Q: How does a binder grip a sheet of exposed leucine, valine and tyrosine side chains while accommodating the polar and charged groups around it? That is the problem posed by this site on the minor capsid protein, and the candidate is a 74-residue minibinder.

Target: MTVSKALIQWLYGYGNIQIDERIETDVLAQQAISYALYKEPNAIVDTYIDGSQMRTEYYTFLARRNTQIEVERQDNNVFLEELENWIDEKNLNGELPQLDGNRYCEDVSVSSGLYLYTNEDSQAVYALTIQIKYRKELN

Starting binder: DNPYSFVSKKKREEVLRKLDRLKDTKNENQRHLVAMIRRVLAGQVEPEDDEFDIEQRHAALPILEKLLDDILNQ

Predicted complex (target, then binder):
């Protein structure tokens, strides 16, 4: 399982909880909720004395959501703020993505957030760039 | 055609024409959207990609293009 698959499954912990609690309103919506996790280029790799590596990678989480949900929340930016707070809380509590192989996640944080809103289609698109730091052991 | 590209040449040219309509925007979110779409259009399959990585790279463009279309139709 790649880092990207582990990260999106971890993020589904937030989205699954929100989707489950709000699924009845989303089920009545005609538009599908769409997600994607786009891996950014340019990982940062630091090599330690024992040959292990610290890797820093960036992933942009894209979400298209029905703005009816956002109107009920009374703030067009609430989704981004709640997700960012959830990520920060998980990181603070050490509840991090489980990676495969000799990779151990040490930090997940938000490096930027972007909200784009279109009034005409009742759709909103969110982009949240997530930084993940993990150690990769060679031995 | 580039065999490592996620996007056909025809689709790439279509989307690039749409992006050109926003090239002078002062809206920071629109500039970010244009930059993101350009990165997605330039994306290529990498040696470490598995099927999930490829699916996620393909999923990004429909999400972003819908928003681009909505902006351009306002």
């Amino acid at each position: 399982m790649t880092v990207s698959k582990a990260l999106i499954q971890w993020l589904y912990g937030y989205g699954n909880i929100q989707i489950d609690e709000r699924i009845e309103t989303d089920v009545l919506a005609q538009q599908a909720i769409s997600y994607a996790l786009y891996k950014e280029p340019n990982a940062i790799v630091d090599t330690y004395i024992d040959g292990s590596q610290m890797r820093t990678e960036y992933y942009t989480f894209l979400a298209r959501r029905n703005t009816q949900i956002e109107v009920e929340r009374q703030d067009n930016n609430v989704f981004l703020e709640e997700l960012e707070n959830w990520i920060d809380e998980k990181n603070l509590n050490g509840e991090l993505p489980q990676l495969d192989g000799n990779r151990y996640c040490e930090d997940v944080s938000v490096s930027s957030g972007l909200y784009l809103y279109t009034n005409e289609d009742s759709q909103a698109v969110y982009a949240l760039t997530i930084q993940i730091k993990y150690r990769k052991e060679l031995n | 055609d580039n065999p490592y590209s996620f996007v056909s040449k025809k689709k790439r040219e279509e989307v690039l024409r749409k992006l050109d309509r926003l090239k002078d925007t002062k809206n920071e979110n629109q500039r970010h959207l244009v930059a993101m779409i350009r990165r997605v259009l330039a994306g290529q399959v990498e040696p470490e990609d598995d099927e999930f990585d490829i699916e996620q790279r393909h999923a990004a463009l429909p999400i972003l293009e819908k928003l681009l279309d909505d902006i351009l139709n306002q």

A: It lays its second and third helices across the target's strands. All structures here are computed rather than measured, as is every verdict on whether binding strengthens, weakens or holds. Each variant is built on and compared with the incumbent, the best design so far, and swaps always refer to binder residues.

Q: What does M36V+I63V do?

A: M36, in helix 2, rests on target A127, and I63, in helix 3, on target S34, Y35, L62 and V125. The pair gives a predicted loss and is dropped. No reliable bound arrangement emerges. Shortening both side chains may leave too little nonpolar surface against the sheet.

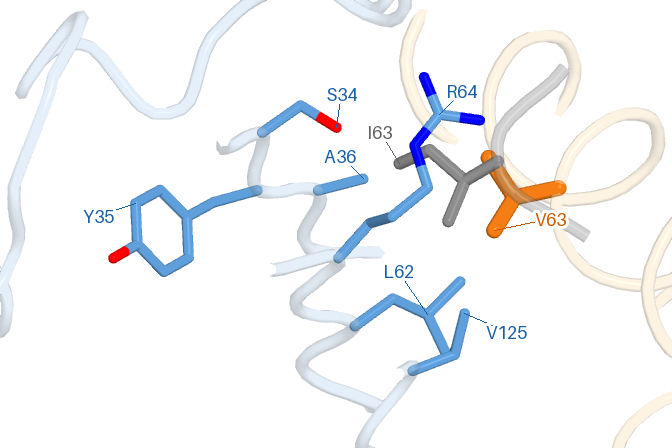
I63V among target S34, Y35, L62 and V125, with the old side chain gray, the new one orange and target residues blue. Here and below, any dashes link polar atoms that lie close in one sampled model; only those that persist from model to model count as bonds in the text.

Q: And N29T+E55K?

A: N29, in helix 2, touches target L116, while E55, in helix 3, has no lasting partner. Predicted binding is unchanged, so the start remains the incumbent. Threonine still meets L116, and the lysine finds no steady contact, which probably explains why reversing the charge matters little.

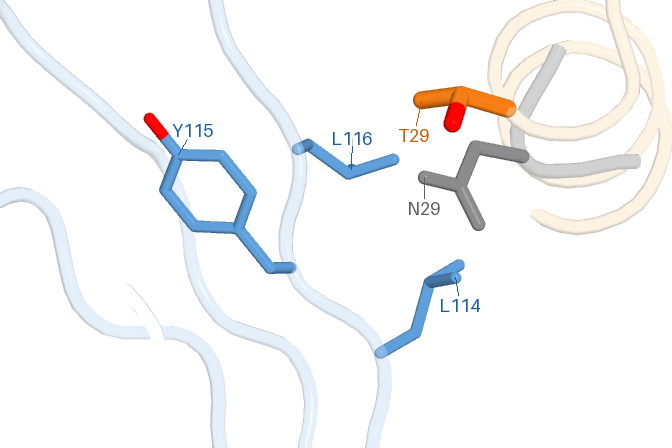
N29T beside target L114, Y115 and L116.

Q: What about D70E?

A: D70, late in helix 3, lies against target T118, near the like charge of target D121. The prediction is a tie. The longer glutamate moves to target Q123 and binder I71 picks up T118, apparently an even trade.

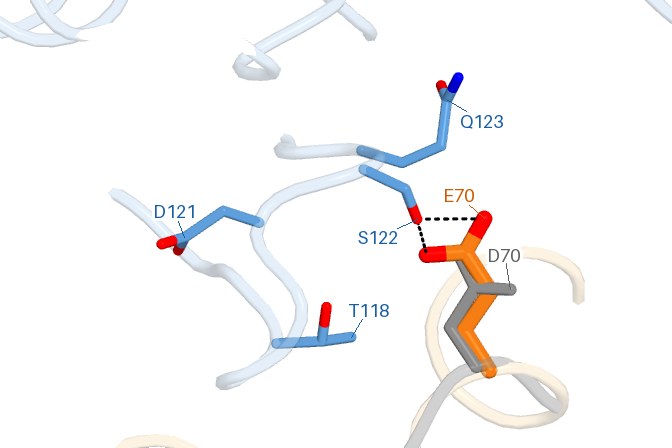
D70E with target T118, D121 and Q123.

Q: How does I63V fare alone?

A: Isoleucine spans target S34, Y35, L62 and V125, and trimming it is neutral in the prediction. Valine retains only V125. The earlier loss therefore seems to need M36V, either by itself or in combination.

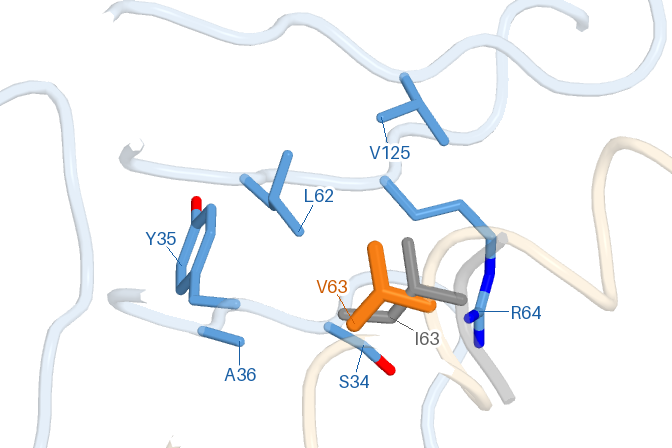
I63V facing target S34, Y35, L62 and V125.

Q: What happens with R39N?

A: R39, in helix 2, makes a backbone hydrogen bond to target Y38 and a salt bridge with target E40. Expected binding holds level. Asparagine only grazes target Y38 and P41, but binder R57 settles against target K39, possibly compensating.

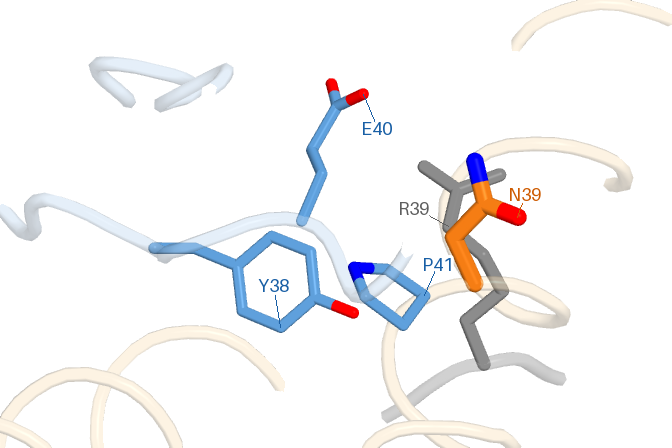
R39N near target Y38, E40 and P41.

Q: And D53H+Q56F?

A: Both sit in helix 3. D53 touches target T2 and hydrogen-bonds to target S4, while Q56 hydrogen-bonds to the backbone of target L37. The result is a predicted loss, and the binder cannot be placed with confidence. Bulky rings probably disrupt those polar contacts, though the blame cannot be divided.

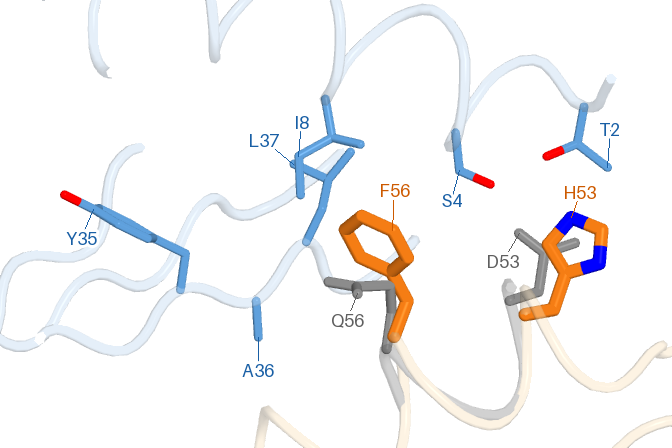
D53H+Q56F overlaid on the incumbent's pose, with target T2, S4, I8 and L37.

Q: What about R39Q+R57E?

A: R39 engages target Y38 and E40, and R57, in helix 3, brushes target K39. Neither gain nor loss is predicted. Glutamine hydrogen-bonds to Y38 and touches E40, while glutamate meets Y38 and bonds to the K39 backbone. The binder shifts, bringing its Q56 onto target I8 but pulling its D50 off target T2 and its F52 off target K5 and I8. These changes seem to cancel.

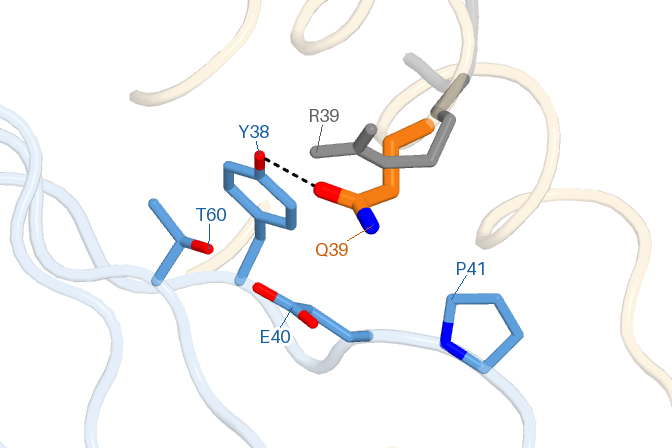
R39Q with target Y38, E40 and P41.

Q: Does N29T do anything by itself?

A: Asparagine leans on target L116, and replacing it leaves predicted binding where it was. Threonine keeps that contact, so either small polar side chain appears adequate here.

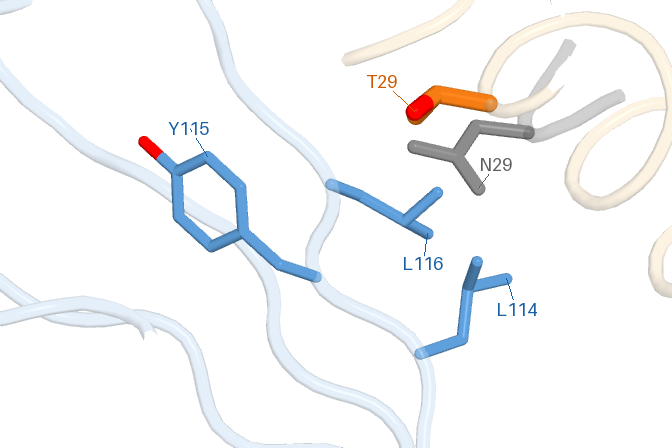
N29T alongside target L114, Y115 and L116.

Q: What does H32A change?

A: H32, in helix 2, lies on target L114. This is another computed tie. Alanine still reaches L114, suggesting that the ring is dispensable.

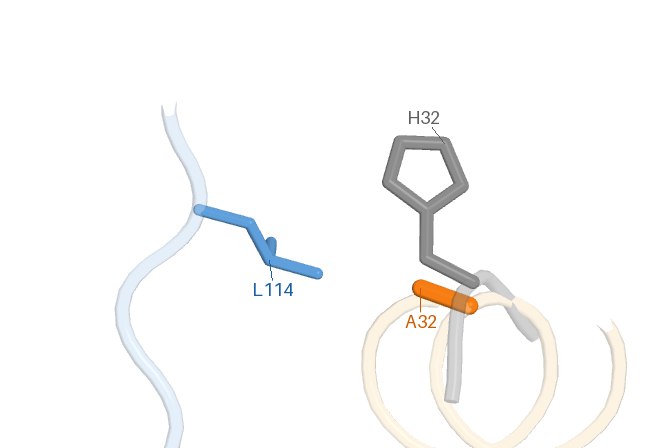
H32A opposite target L114.

Q: And E48M?

A: E48, in a loop, skims target K39. The prediction stays flat. Methionine merely skims target K136 instead, so the position is probably too peripheral to matter much.

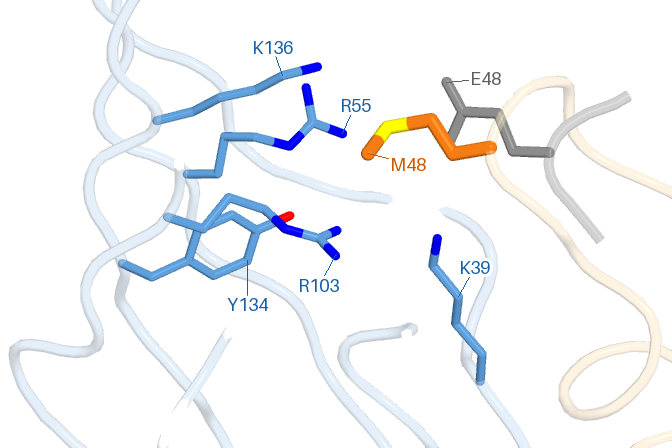
E48M with target K39, Y134 and K136.

Q: How about D70Q?

A: D70 sits on target T118, close to acidic target D121. Removing its charge makes no appreciable predicted difference. Glutamine has no stable contact, and like charges approach elsewhere, binder E48 to target E57 and binder K66 to target R64. Any relief from repulsion may thus be offset.

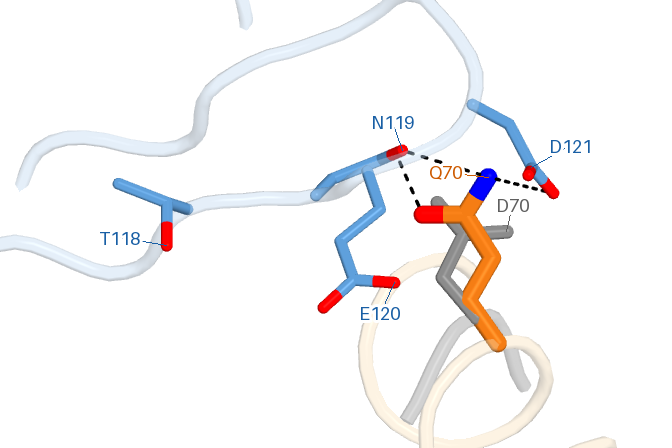
D70Q by target T118, N119, E120 and D121.

Q: What comes of D53V+D70N?

A: D53 contacts target T2 and S4, and D70 contacts target T118. A loss is predicted, with no dependable placement of the binder. Valine's side chain cannot hydrogen-bond to S4, a plausible cause, but neither swap is isolated.

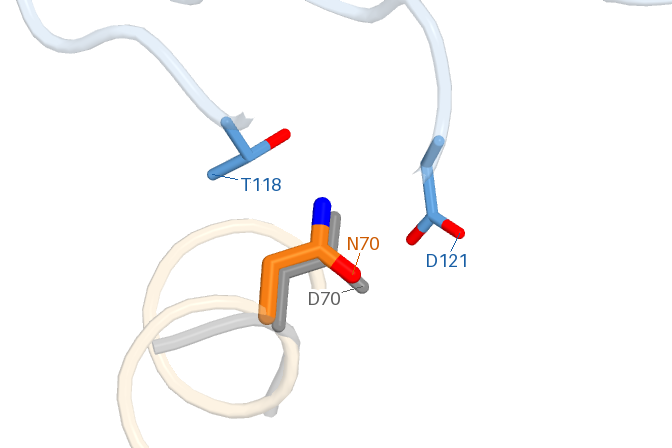
D70N overlaid on the incumbent's pose, with target T118 and D121.

Q: And R57E+D70N?

A: R57 lightly meets target K39, and D70 rests on target T118. Here the predicted loss is large, and the start remains the incumbent. There is no trustworthy complex to explain it. D70N recurs in losing pairs, yet D70Q is tolerated, as is R57E alongside R39Q, so the combination may be responsible.

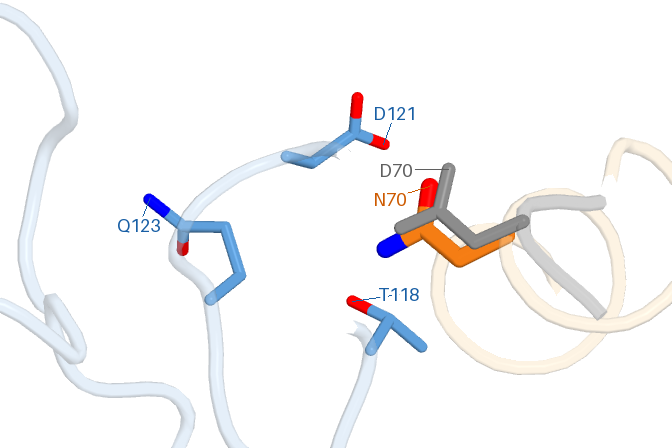
D70N overlaid on the incumbent's pose, with target T118, D121 and Q123.

Q: What does G43I do?

A: G43, in the loop after helix 2, hardly reaches target Y38. The swap brings a predicted gain, and this variant becomes the incumbent. Isoleucine packs against Y38, although binder R39 loses its backbone hydrogen bond there. Covering the aromatic ring with a nonpolar side chain likely outweighs that cost.

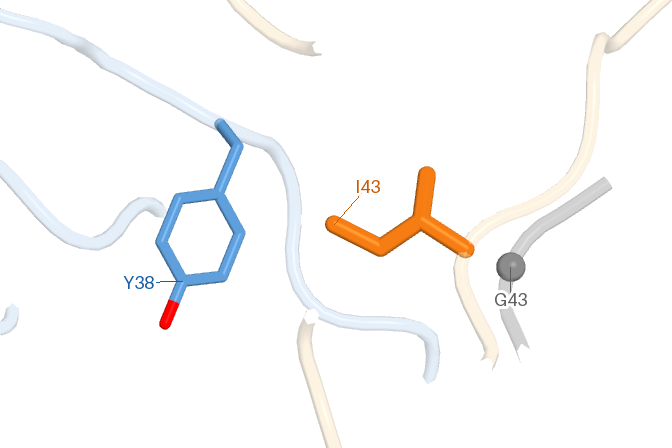
G43I next to target Y38.

Q: How does N29T+D70K fare?

A: In the new incumbent, N29 hydrogen-bonds to the backbone of target Y117, and D70 touches target T118. The pair shows a predicted loss and is set aside. Threonine meets target L116 without that hydrogen bond, while lysine touches target Q123 and forms a salt bridge with target D121. Elsewhere, binder E46 pairs with target K39, but binder K66 nears target R64, and binder I63 and L67 lose target A36 and Y117, respectively. The new salt bridges apparently cannot repay those costs, and either swap could contribute.

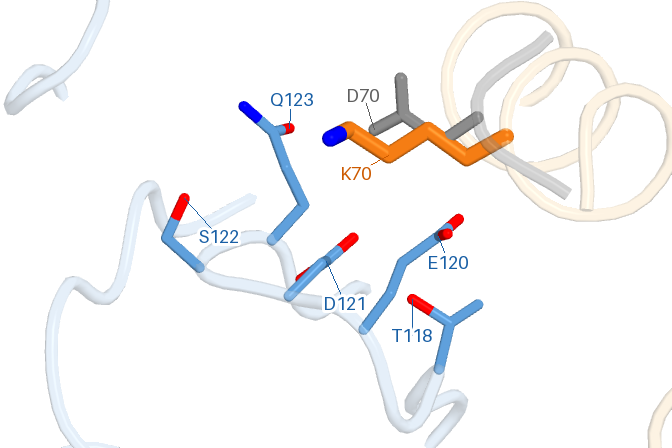
D70K among target T118, D121 and Q123.

Q: What about K66D?

A: K66, in helix 3, lies against target R64, positive beside positive. Reversing the charge yields a predicted gain and is carried forward with G43I. Aspartate forms a salt bridge with R64, probably turning repulsion into attraction. Binder I63 also exchanges target A36 for R64, and binder Q74 reaches target E120.

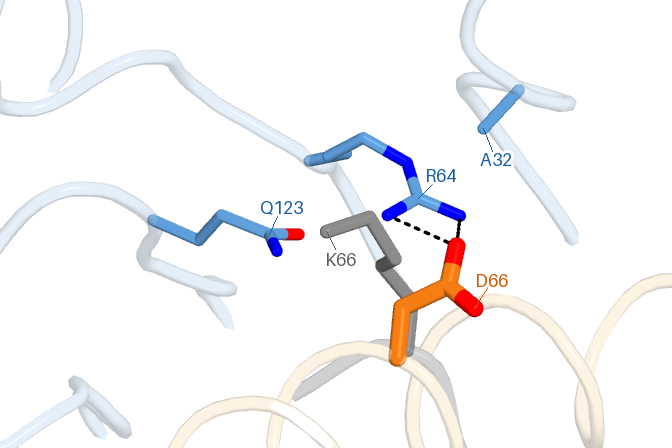
K66D with target A32, R64 and Q123.

Q: And P62D+D70E?

A: P62, in helix 3, grazes target R64, while D70 now rests on target T118 and hydrogen-bonds to it and to target S122. Together the swaps give a predicted gain, and both are kept. D62 has no steady partner, whereas E70 stays on T118 and bonds to target S122 and Q123. Binder Q56 and I63 lose packing against target L37 and L62, respectively. Glutamate's reach may help, and removing proline may steady the helix. Neither can be credited alone, especially as D70E is neutral in the starting binder.

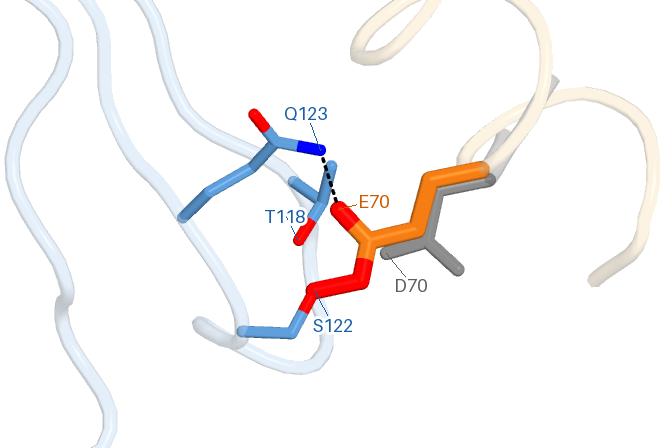
D70E beside target T118, S122 and Q123.

Q: Which design ranks highest overall?

A: G43I+P62D+K66D+D70E, with a large predicted gain over the start and a confidently modelled interface.

Final binder: DNPYSFVSKKKREEVLRKLDRLKDTKNENQRHLVAMIRRVLAIQVEPEDDEFDIEQRHAALDILEDLLDEILNQ

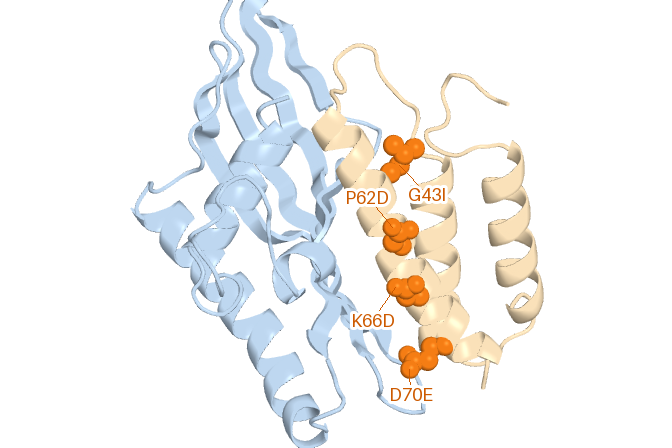
The whole final complex, with the target pale blue, the binder pale orange and side chains that differ from the start as orange spheres.

Q: So what does this target want from a binder?

A: The predictions favor nonpolar cover for the sheet. Binder L33, M36 and L67 gather on target L116, binder I63 and L64 meet target V125 and L62, and binder V40, A60 and I43 surround target Y38, with isoleucine preferred to glycine at 43. Binder F52 adds an aromatic contact with the target helix bearing K5 and I8.

Around that core, they favor matched polar groups: an acid at binder 66 facing target R64, and hydrogen-bonding side chains at binder 29, 53, 56 and 70 for the target's Y117 backbone, S4, L37 backbone and S122 region, respectively. Glutamate at 70 is favored in company with aspartate at 62. Binder positions 32, 39, 48 and 55 appear more forgiving.

They argue against shrinking binder M36 and I63 together, replacing binder D53 and Q56 with rings, or leaving a positive charge facing target R64. Asparagine or lysine at binder 70 also deserves caution, though that evidence comes only from paired swaps.